Client: The target is the cyanophage baseplate Pam3 plug gp18 domain-containing protein, from Enterobacterales: MITIGLQSGLADQTSELAIGSETMTLRVKWNQRFNFWSLSLYDRESSIIIGGIRMVRDAPLLQNLRVPNIDGEFIFIRQFGDKAEADFNSLGNDFVLVYITREEINAVIS

The starting nanobody, numbered sequentially, is: QVQLVESGGSLVQPGGSLRLSCAASGRTSGLVTMGWFRQAPGKEREFVAAINLDLGTTNYADSAKGRFTLSRDNTKNTVYLQMNSLKPDDTAVYYCAAAVINFRSPGKLGFKYWGQGTQVTVSS

Predicted complex (target, then binder):
Amino acid sequence: MITIGLQSGLADQTSELAIGSETMTLRVKWNQRFNFWSLSLYDRESSIIIGGIRMVRDAPLLQNLRVPNIDGEFIFIRQFGDKAEADFNSLGNDFVLVYITREEINAVIS
Amino acid sequence: QVQLVESGGSLVQPGGSLRLSCAASGRTSGLVTMGWFRQAPGKEREFVAAINLDLGTTNYADSAKGRFTLSRDNTKNTVYLQMNSLKPDDTAVYYCAAAVINFRSPGKLGFKYWGQGTQVTVSS
Repeated sequence: MITIGLQSGLADQTSELAIGSETMTLRVKWNQRFNFWSLSLYDRESSIIIGGIRMVRDAPLLQNLRVPNIDGEFIFIRQFGDKAEADFNSLGNDFVLVYITREEINAVIS
Repeated sequence: QVQLVESGGSLVQPGGSLRLSCAASGRTSGLVTMGWFRQAPGKEREFVAAINLDLGTTNYADSAKGRFTLSRDNTKNTVYLQMNSLKPDDTAVYYCAAAVINFRSPGKLGFKYWGQGTQVTVSS
């Protein structure tokens, strides 16, 4: 399980992430018009894998997507506080993004 | 299948210091946070502090801010609560707790695993 360190107050940020044997780029952006955080994923060649999905709290973000090179899930978690959704300033402390493999998910629920 | 074992509870004088430890063992791979709760006689259990095991970010109850410090060891399976400037009102059983992702009931991170507790008594 990998916890992605995100910074509050940074409207557009990227991180590199090892998924299986691949290195991918994760991009997290603030949508100021509709007040939500979005997630995009790019391969090693900067080609888009996932385009701008909304980071909803406490749900699997890829559940309804077929992503051929990803055997796992992204989960956006409220770990602290009682805010219903992450705002521009609460990312990174109260809300965290986690990548968890299918194998790890099965170990947790069994 | 995670066991939490607290240690370090003792009798101390007001103004004193005490360090609590909690070691997690078993299948720890799904743990996100560990923390401390306390329960004084005749009161409900209350939150004290929690730490993200990977990032080391912390959250403290108002009663703990400035006096208590929560940290973790290099293995991320043991957390420490350093308690300074202790007051009689801090007298309680202190419980270690660990939170895991709940894939069957989406909505919040839940503290699923609990220790047996360690007694802290602050008395003059």

Consultant: All structures and binding effects here are computed predictions, not laboratory measurements.

Client: The binder's Asn52, in CDR2, hydrogen-bonds to and rests against target Gln79. What's p.Asn52Arg likely to do to binding?

Consultant: Likely diminish it sharply. No reliable pose emerges. Long, charged arginine probably cannot reproduce asparagine's short-range polar contact, so the starting design remains our template.

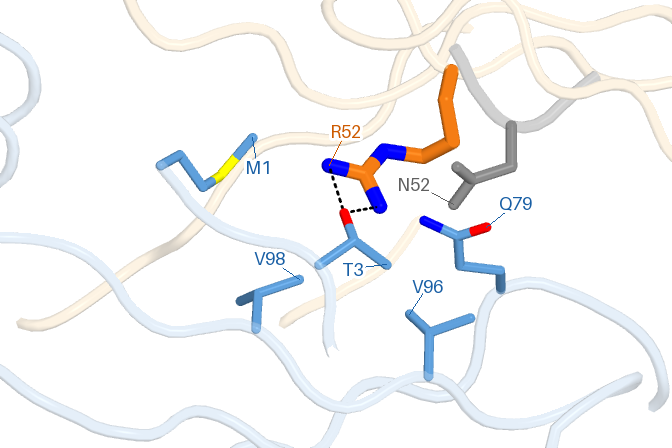
The p.Asn52Arg mutation near target Met1, Thr3 and Gln79, with the old side chain gray, the new one orange and target residues blue. These views use one predicted model apiece and draw its polar contacts as dashes; the text follows the consensus of the predictions, so the two can differ.

Client: Binder Val100, in CDR3, only grazes target Val108. Can the p.Val100Trp variant out-bind the template?

Consultant: No, it is predicted to fall short. Tryptophan does settle against target Val108, and binder Pro106 reaches target Ala59 and Pro60, so the contacts leave the decline unexplained.

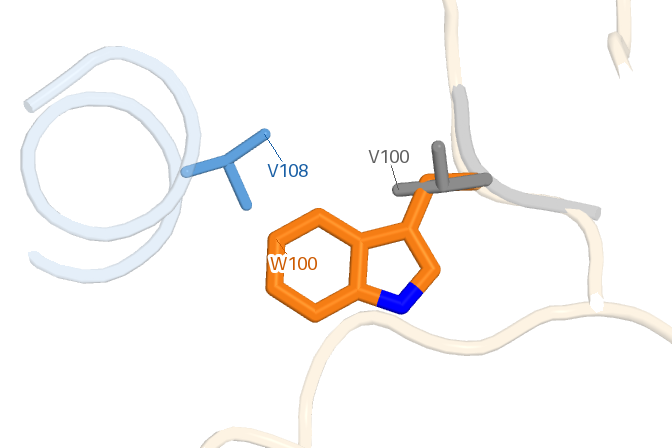
The p.Val100Trp mutation beside target Val108.

Client: Binder Phe103, also in CDR3, nestles among target Ile75, Ile100, Ile105, Val108 and Ile109. Is p.Phe103Trp harmful or helpful to the complex?

Consultant: Helpful, by prediction. Tryptophan keeps the same partners, although binder Ile101 loses target Ile75. The larger ring probably fills this hydrophobic pocket more completely. This variant becomes the template.

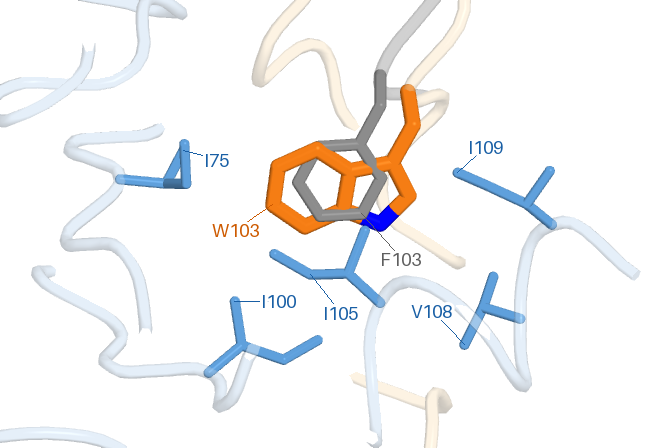
The p.Phe103Trp mutation among target Ile75, Ile100, Ile105, Val108 and Ile109.

Client: With binder Trp103 in that pocket, what's p.Trp103Val likely to do?

Consultant: Likely weaken binding greatly, and the model cannot place the binder with confidence. Valine is hydrophobic too, but presumably much too small to span the pocket.

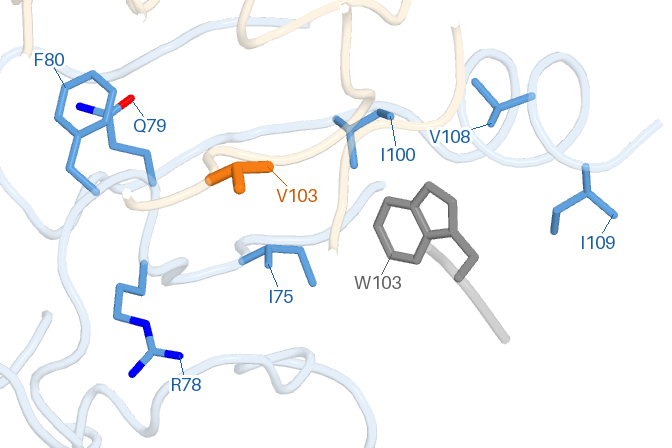
The p.Trp103Val mutation, laid onto the template's pose, near target Ile75, Ile100, Val108 and Ile109.

Client: Binder Asn52 hydrogen-bonds to target Gln79, and binder Asp54 to target Thr3. Can a variant with p.Asn52Tyr and p.Asp54Asn out-bind the template?

Consultant: No, it is expected to fall far short, with no dependable pose. Tyrosine may crowd the site, and asparagine lacks aspartate's charge, but their effects cannot be separated.

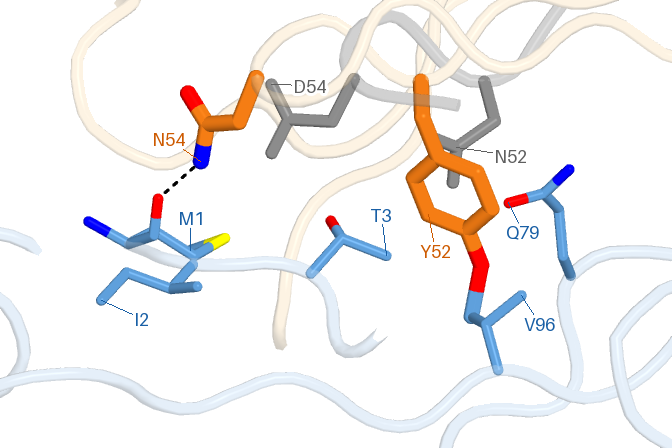
The p.Asn52Tyr and p.Asp54Asn mutations near target Met1, Thr3 and Gln79.

Client: Binder Val32, in CDR1, leans on target Met1. Is p.Val32Ala harmful or helpful?

Consultant: Very harmful, the predictions say. Alanine hardly reaches target Met1, and binder Thr33 loses target Gln79, though binder Ile101 gains target Val98. Valine's branches may support the neighboring loops as well as touch the target.

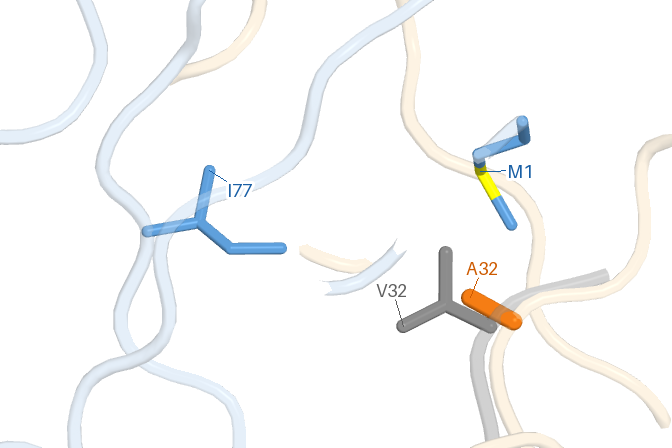
The p.Val32Ala mutation near target Met1 and Ile77.

Client: Binder Leu55 lies against target Thr3 and Gly5, while binder Trp103 occupies the pocket. What are p.Leu55Ser and p.Trp103Phe together likely to do?

Consultant: Likely reduce binding severely, with no trustworthy pose. Phenylalanine gives back the earlier gain but supported a pose in the starting design, so losing leucine's nonpolar surface probably contributes. Serine is not examined alone, however.

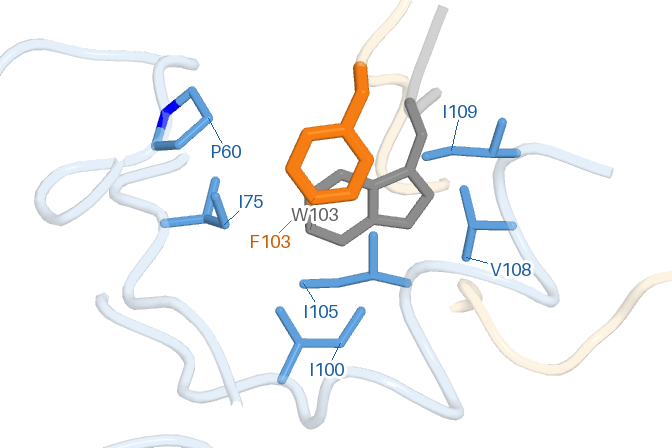
The p.Trp103Phe mutation among target Ile75, Ile100, Ile105, Val108 and Ile109.

Client: Binder Ile101 lightly brushes target Ile77 and Val98. Can the p.Ile101Glu variant out-bind the template?

Consultant: No, it is predicted to trail badly, and its placement is uncertain. Burying a carboxylate against these hydrophobic residues would likely cost it its water without supplying a partner.

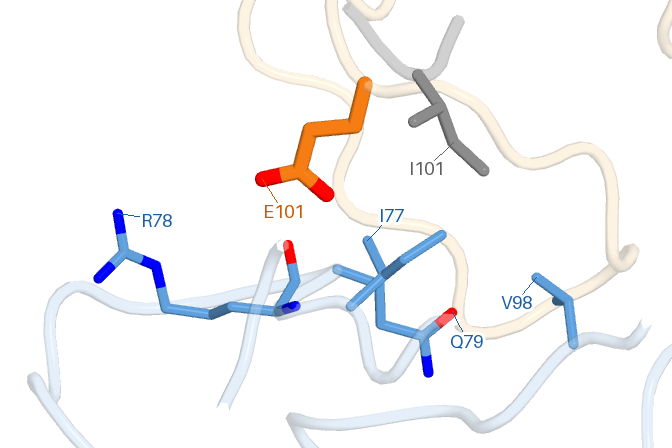
The p.Ile101Glu mutation near target Ile77 and Val98.

Client: Back at binder Asn52, which hydrogen-bonds to target Gln79, is p.Asn52Trp harmful or helpful?

Consultant: Strongly harmful in the model. Tryptophan contacts target Ile77, Gln79 and Val96 but loses that hydrogen bond. Binder Thr33 now bonds to target Gln79 and binder Phe47 meets target Phe80, without rescuing it. Every larger residue tried here fares badly, suggesting a need for something compact and polar.

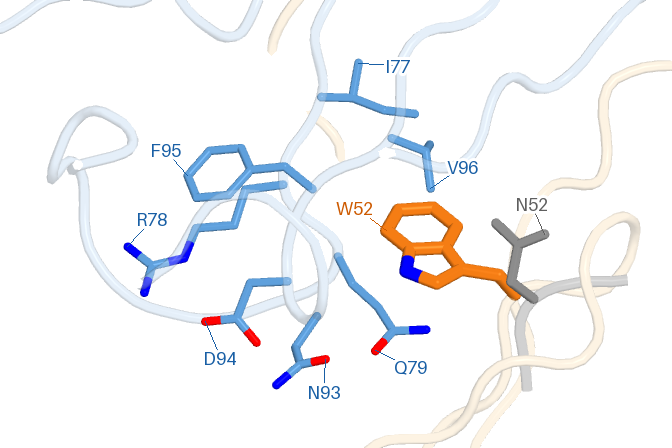
The p.Asn52Trp mutation near target Ile77, Gln79 and Val96.

Client: Binder Leu55 covers target Thr3 and Gly5. What's p.Leu55Pro likely to do on its own?

Consultant: Likely diminish binding drastically, leaving no credible pose. Proline lacks leucine's reach and restricts the backbone, so it may both lose that contact and distort CDR2.

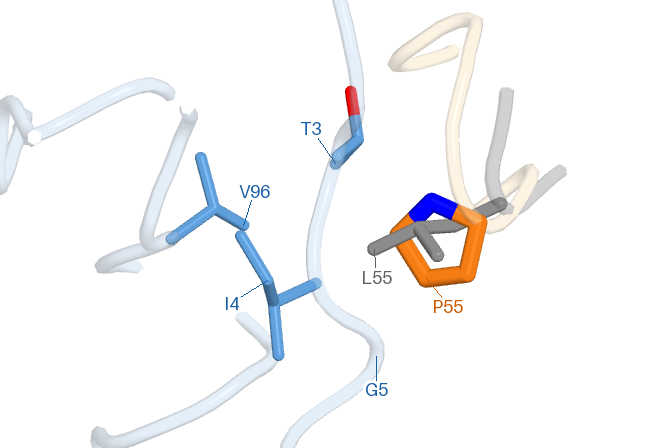
The p.Leu55Pro mutation, laid onto the template's pose, near target Thr3 and Gly5.

Client: Binder Thr58 just skims target Phe80 and Asn93. Can the p.Thr58Met variant out-bind the template?

Consultant: No, its predicted binding is weaker. Methionine touches both just as faintly, while binder Thr33 loses target Gln79. The longer side chain apparently finds nothing to fill.

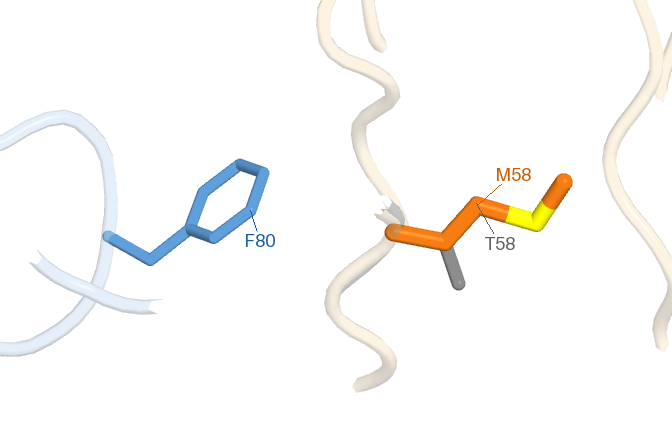
The p.Thr58Met mutation beside target Phe80.

Client: Binder Leu109, in CDR3, presses on target Ile77 and Gln79. Is p.Leu109Lys harmful or helpful?

Consultant: It is computed to be very harmful. Lysine makes no lasting target contact, and the interface shifts: binder Ile101 meets target Met1, binder Trp103 meets target Pro60, and binder Thr33 leaves target Gln79. A charge probably suits this largely nonpolar spot poorly.

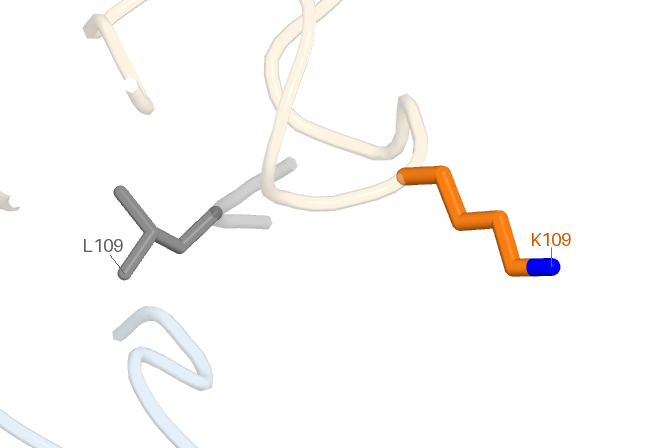
The p.Leu109Lys mutation, with the old binder laid onto the new pose and no target residue close enough to draw.

Client: Binder Gly107 has only glancing contact with target Asp58, Ala59, Ile75 and Ile77. What's p.Gly107Tyr likely to do?

Consultant: Likely enhance binding. Tyrosine lies against target Asp58, Ala59 and Pro60, and its backbone hydrogen-bonds to that of Asp58. Binder Ile101 also gains target Val98. The ring plausibly covers a target loop that glycine left bare. This is the new template.

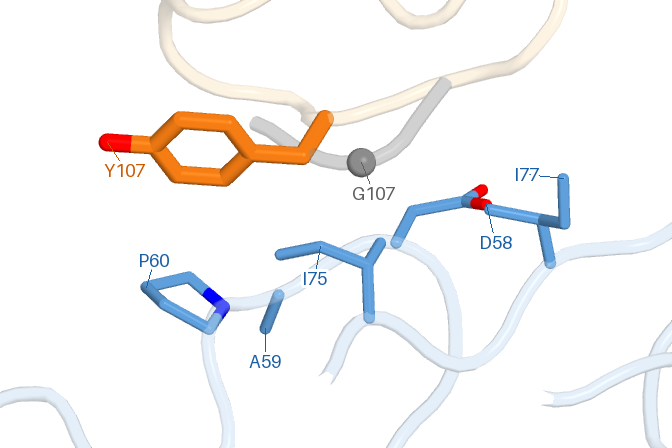
The p.Gly107Tyr mutation near target Asp58, Ala59, Pro60, Ile75 and Ile77.

Client: Binder Phe111 has no persistent contact with the target. Can the p.Phe111Tyr variant out-bind the template?

Consultant: No, it is predicted to fall well behind, without a convincing pose. Target contacts cannot explain that. Perhaps the added hydroxyl disturbs the internal packing that holds CDR3 in shape.

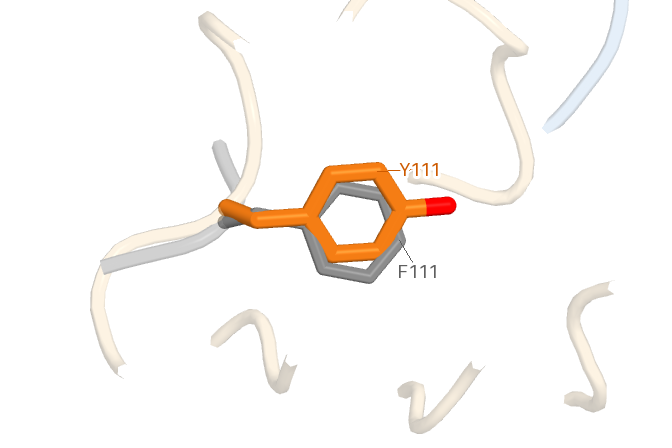
The p.Phe111Tyr mutation, laid onto the template's pose, with no target residue close enough to draw.

Client: In CDR1, binder Arg27 grazes target Ala107 and Val108, and binder Ser29 grazes target Met1. Are p.Arg27Gln and p.Ser29Leu together harmful or helpful?

Consultant: Helpful, according to the model. Leucine rests on Glu104 and Val108 of the target's helix, glutamine only brushes target Ala107, and binder Val32 loses target Met1. The added nonpolar contact is a plausible reason, but neither mutation is isolated. Both go into the template.

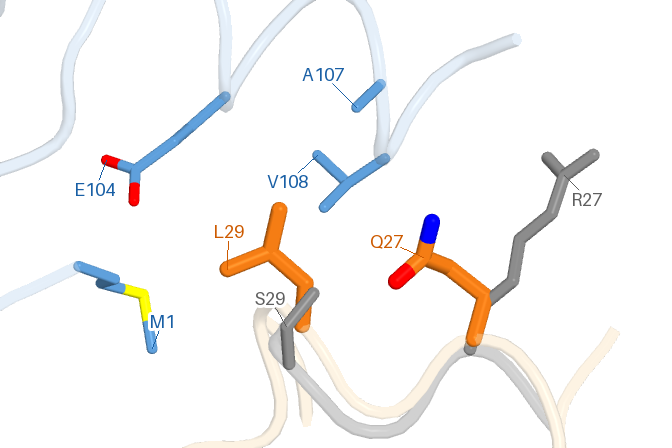
The p.Arg27Gln and p.Ser29Leu mutations near target Met1, Glu104, Ala107 and Val108.

Client: Binder Thr57 sits at the fringe of target Gln79, Phe80 and Asn93. What's p.Thr57Asn likely to do to binding?

Consultant: Likely next to nothing. Asparagine makes the same faint contacts, so either small polar residue seems acceptable at this edge. The template keeps threonine.

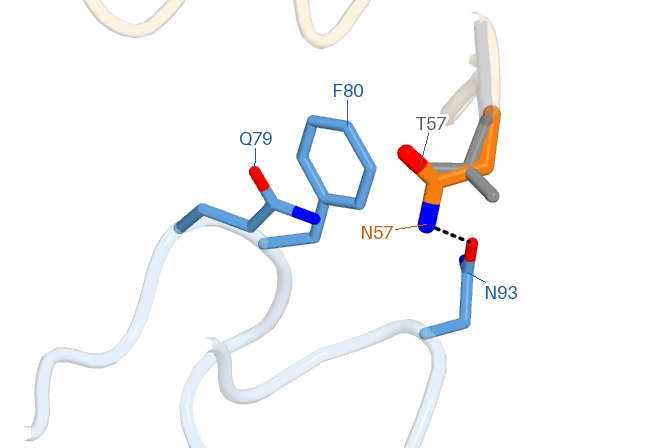
The p.Thr57Asn mutation near target Gln79, Phe80 and Asn93.

Client: Binder Tyr107 covers target Asp58, Ala59 and Pro60, with a backbone hydrogen bond to Asp58. Can the p.Tyr107Ile variant out-bind the template?

Consultant: No, it is expected to fall short. Isoleucine touches target Pro60 and Ile75, but the hydrogen bond disappears. Binder Lys108 also loses target Asp58, and binder Ile101 loses target Ile75. A flat ring seems to fit this loop better than a branched chain.

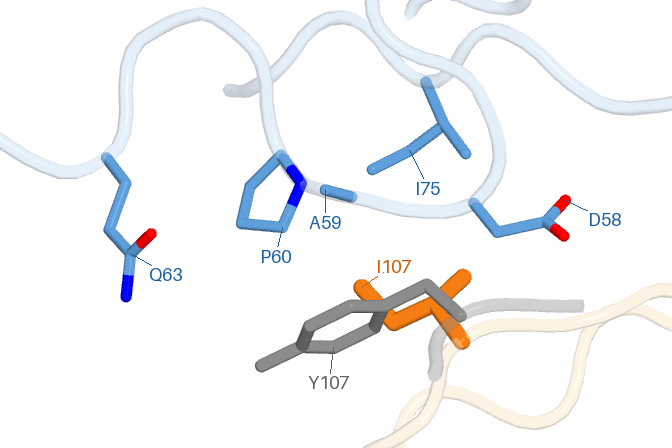
The p.Tyr107Ile mutation near target Asp58, Ala59, Pro60 and Ile75.

Client: Binder Thr58 still only skims target Phe80 and Asn93. Is p.Thr58Ser harmful or helpful?

Consultant: Neither; it is predicted to be roughly neutral. A hydrogen bond involving backbone forms with target Asn93, without evident benefit. Given methionine's result, small residues seem preferable here. The template is unchanged.

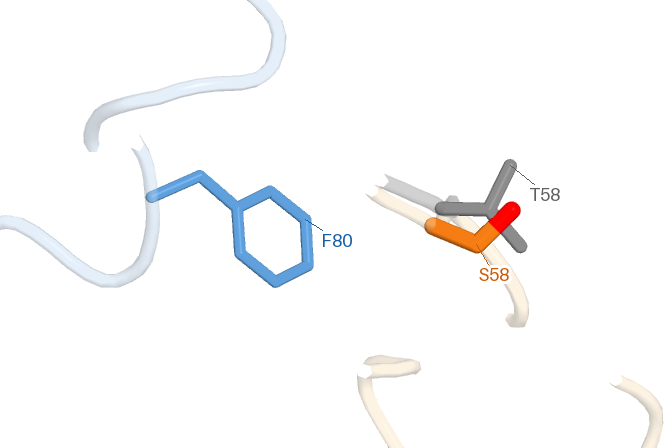
The p.Thr58Ser mutation beside target Phe80.

Client: Binder Leu29 rests on target Glu104 and Val108, and binder Asn59 on target Phe80. What are p.Leu29Arg and p.Asn59Phe together likely to do?

Consultant: Likely diminish binding. Arginine forms a salt bridge with target Glu104, and phenylalanine contacts target Gln79, Phe80 and Asn93. Binder Val32 regains target Met1 and binder Phe47 meets target Phe80, but binder Leu55 loses target Gly5. An exposed salt bridge may not repay leucine's lost packing, though either mutation could be responsible.

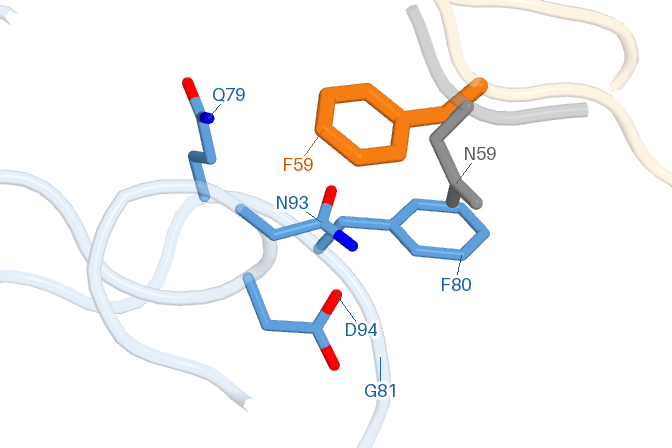
The p.Asn59Phe mutation near target Gln79, Phe80 and Asn93.

Client: Which design is best overall?

Consultant: The template carrying p.Arg27Gln, p.Ser29Leu, p.Phe103Trp and p.Gly107Tyr. It is predicted to bind far better than the start, with a confidently modelled interface: QVQLVESGGSLVQPGGSLRLSCAASGQTLGLVTMGWFRQAPGKEREFVAAINLDLGTTNYADSAKGRFTLSRDNTKNTVYLQMNSLKPDDTAVYYCAAAVINWRSPYKLGFKYWGQGTQVTVSS

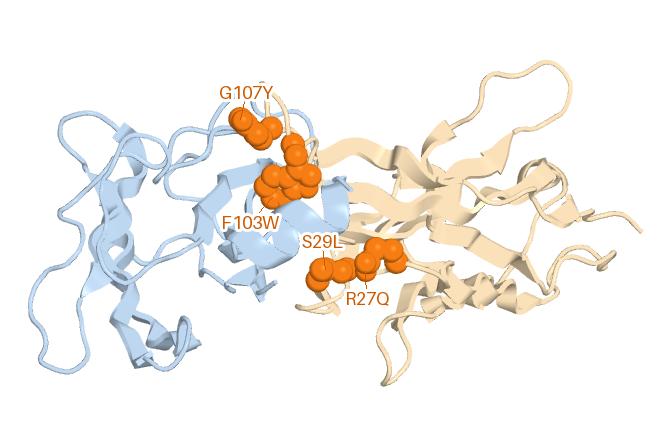
The final complex, with the target pale blue, the binder pale orange and side chains that differ from the start as orange spheres.

Client: What does this target want from a binder?

Consultant: The predictions favor a large aromatic at binder position 103, ideally tryptophan, in the pocket formed by target Ile75, Ile100, Ile105, Val108 and Ile109. They favor tyrosine at binder 107 against the target's Asp58 to Pro60 loop, and hydrophobic residues at binder 101 and 109 over target Ile77.

In CDR2, they favor keeping binder Asn52 bonded to target Gln79, Asp54 to target Thr3, and Leu55 over target Thr3 and Gly5. In CDR1, they favor Val32 and, with less certainty, Leu29 alongside Gln27. Binder positions 57 and 58 tolerate the small polar swaps tried.

They disfavor charges at binder 101 and 109, bulk at 52, 58 and 100, small residues at 32 and 103, proline at 55, and a hydroxyl on Phe111. Extra contacts alone do not ensure better predicted binding.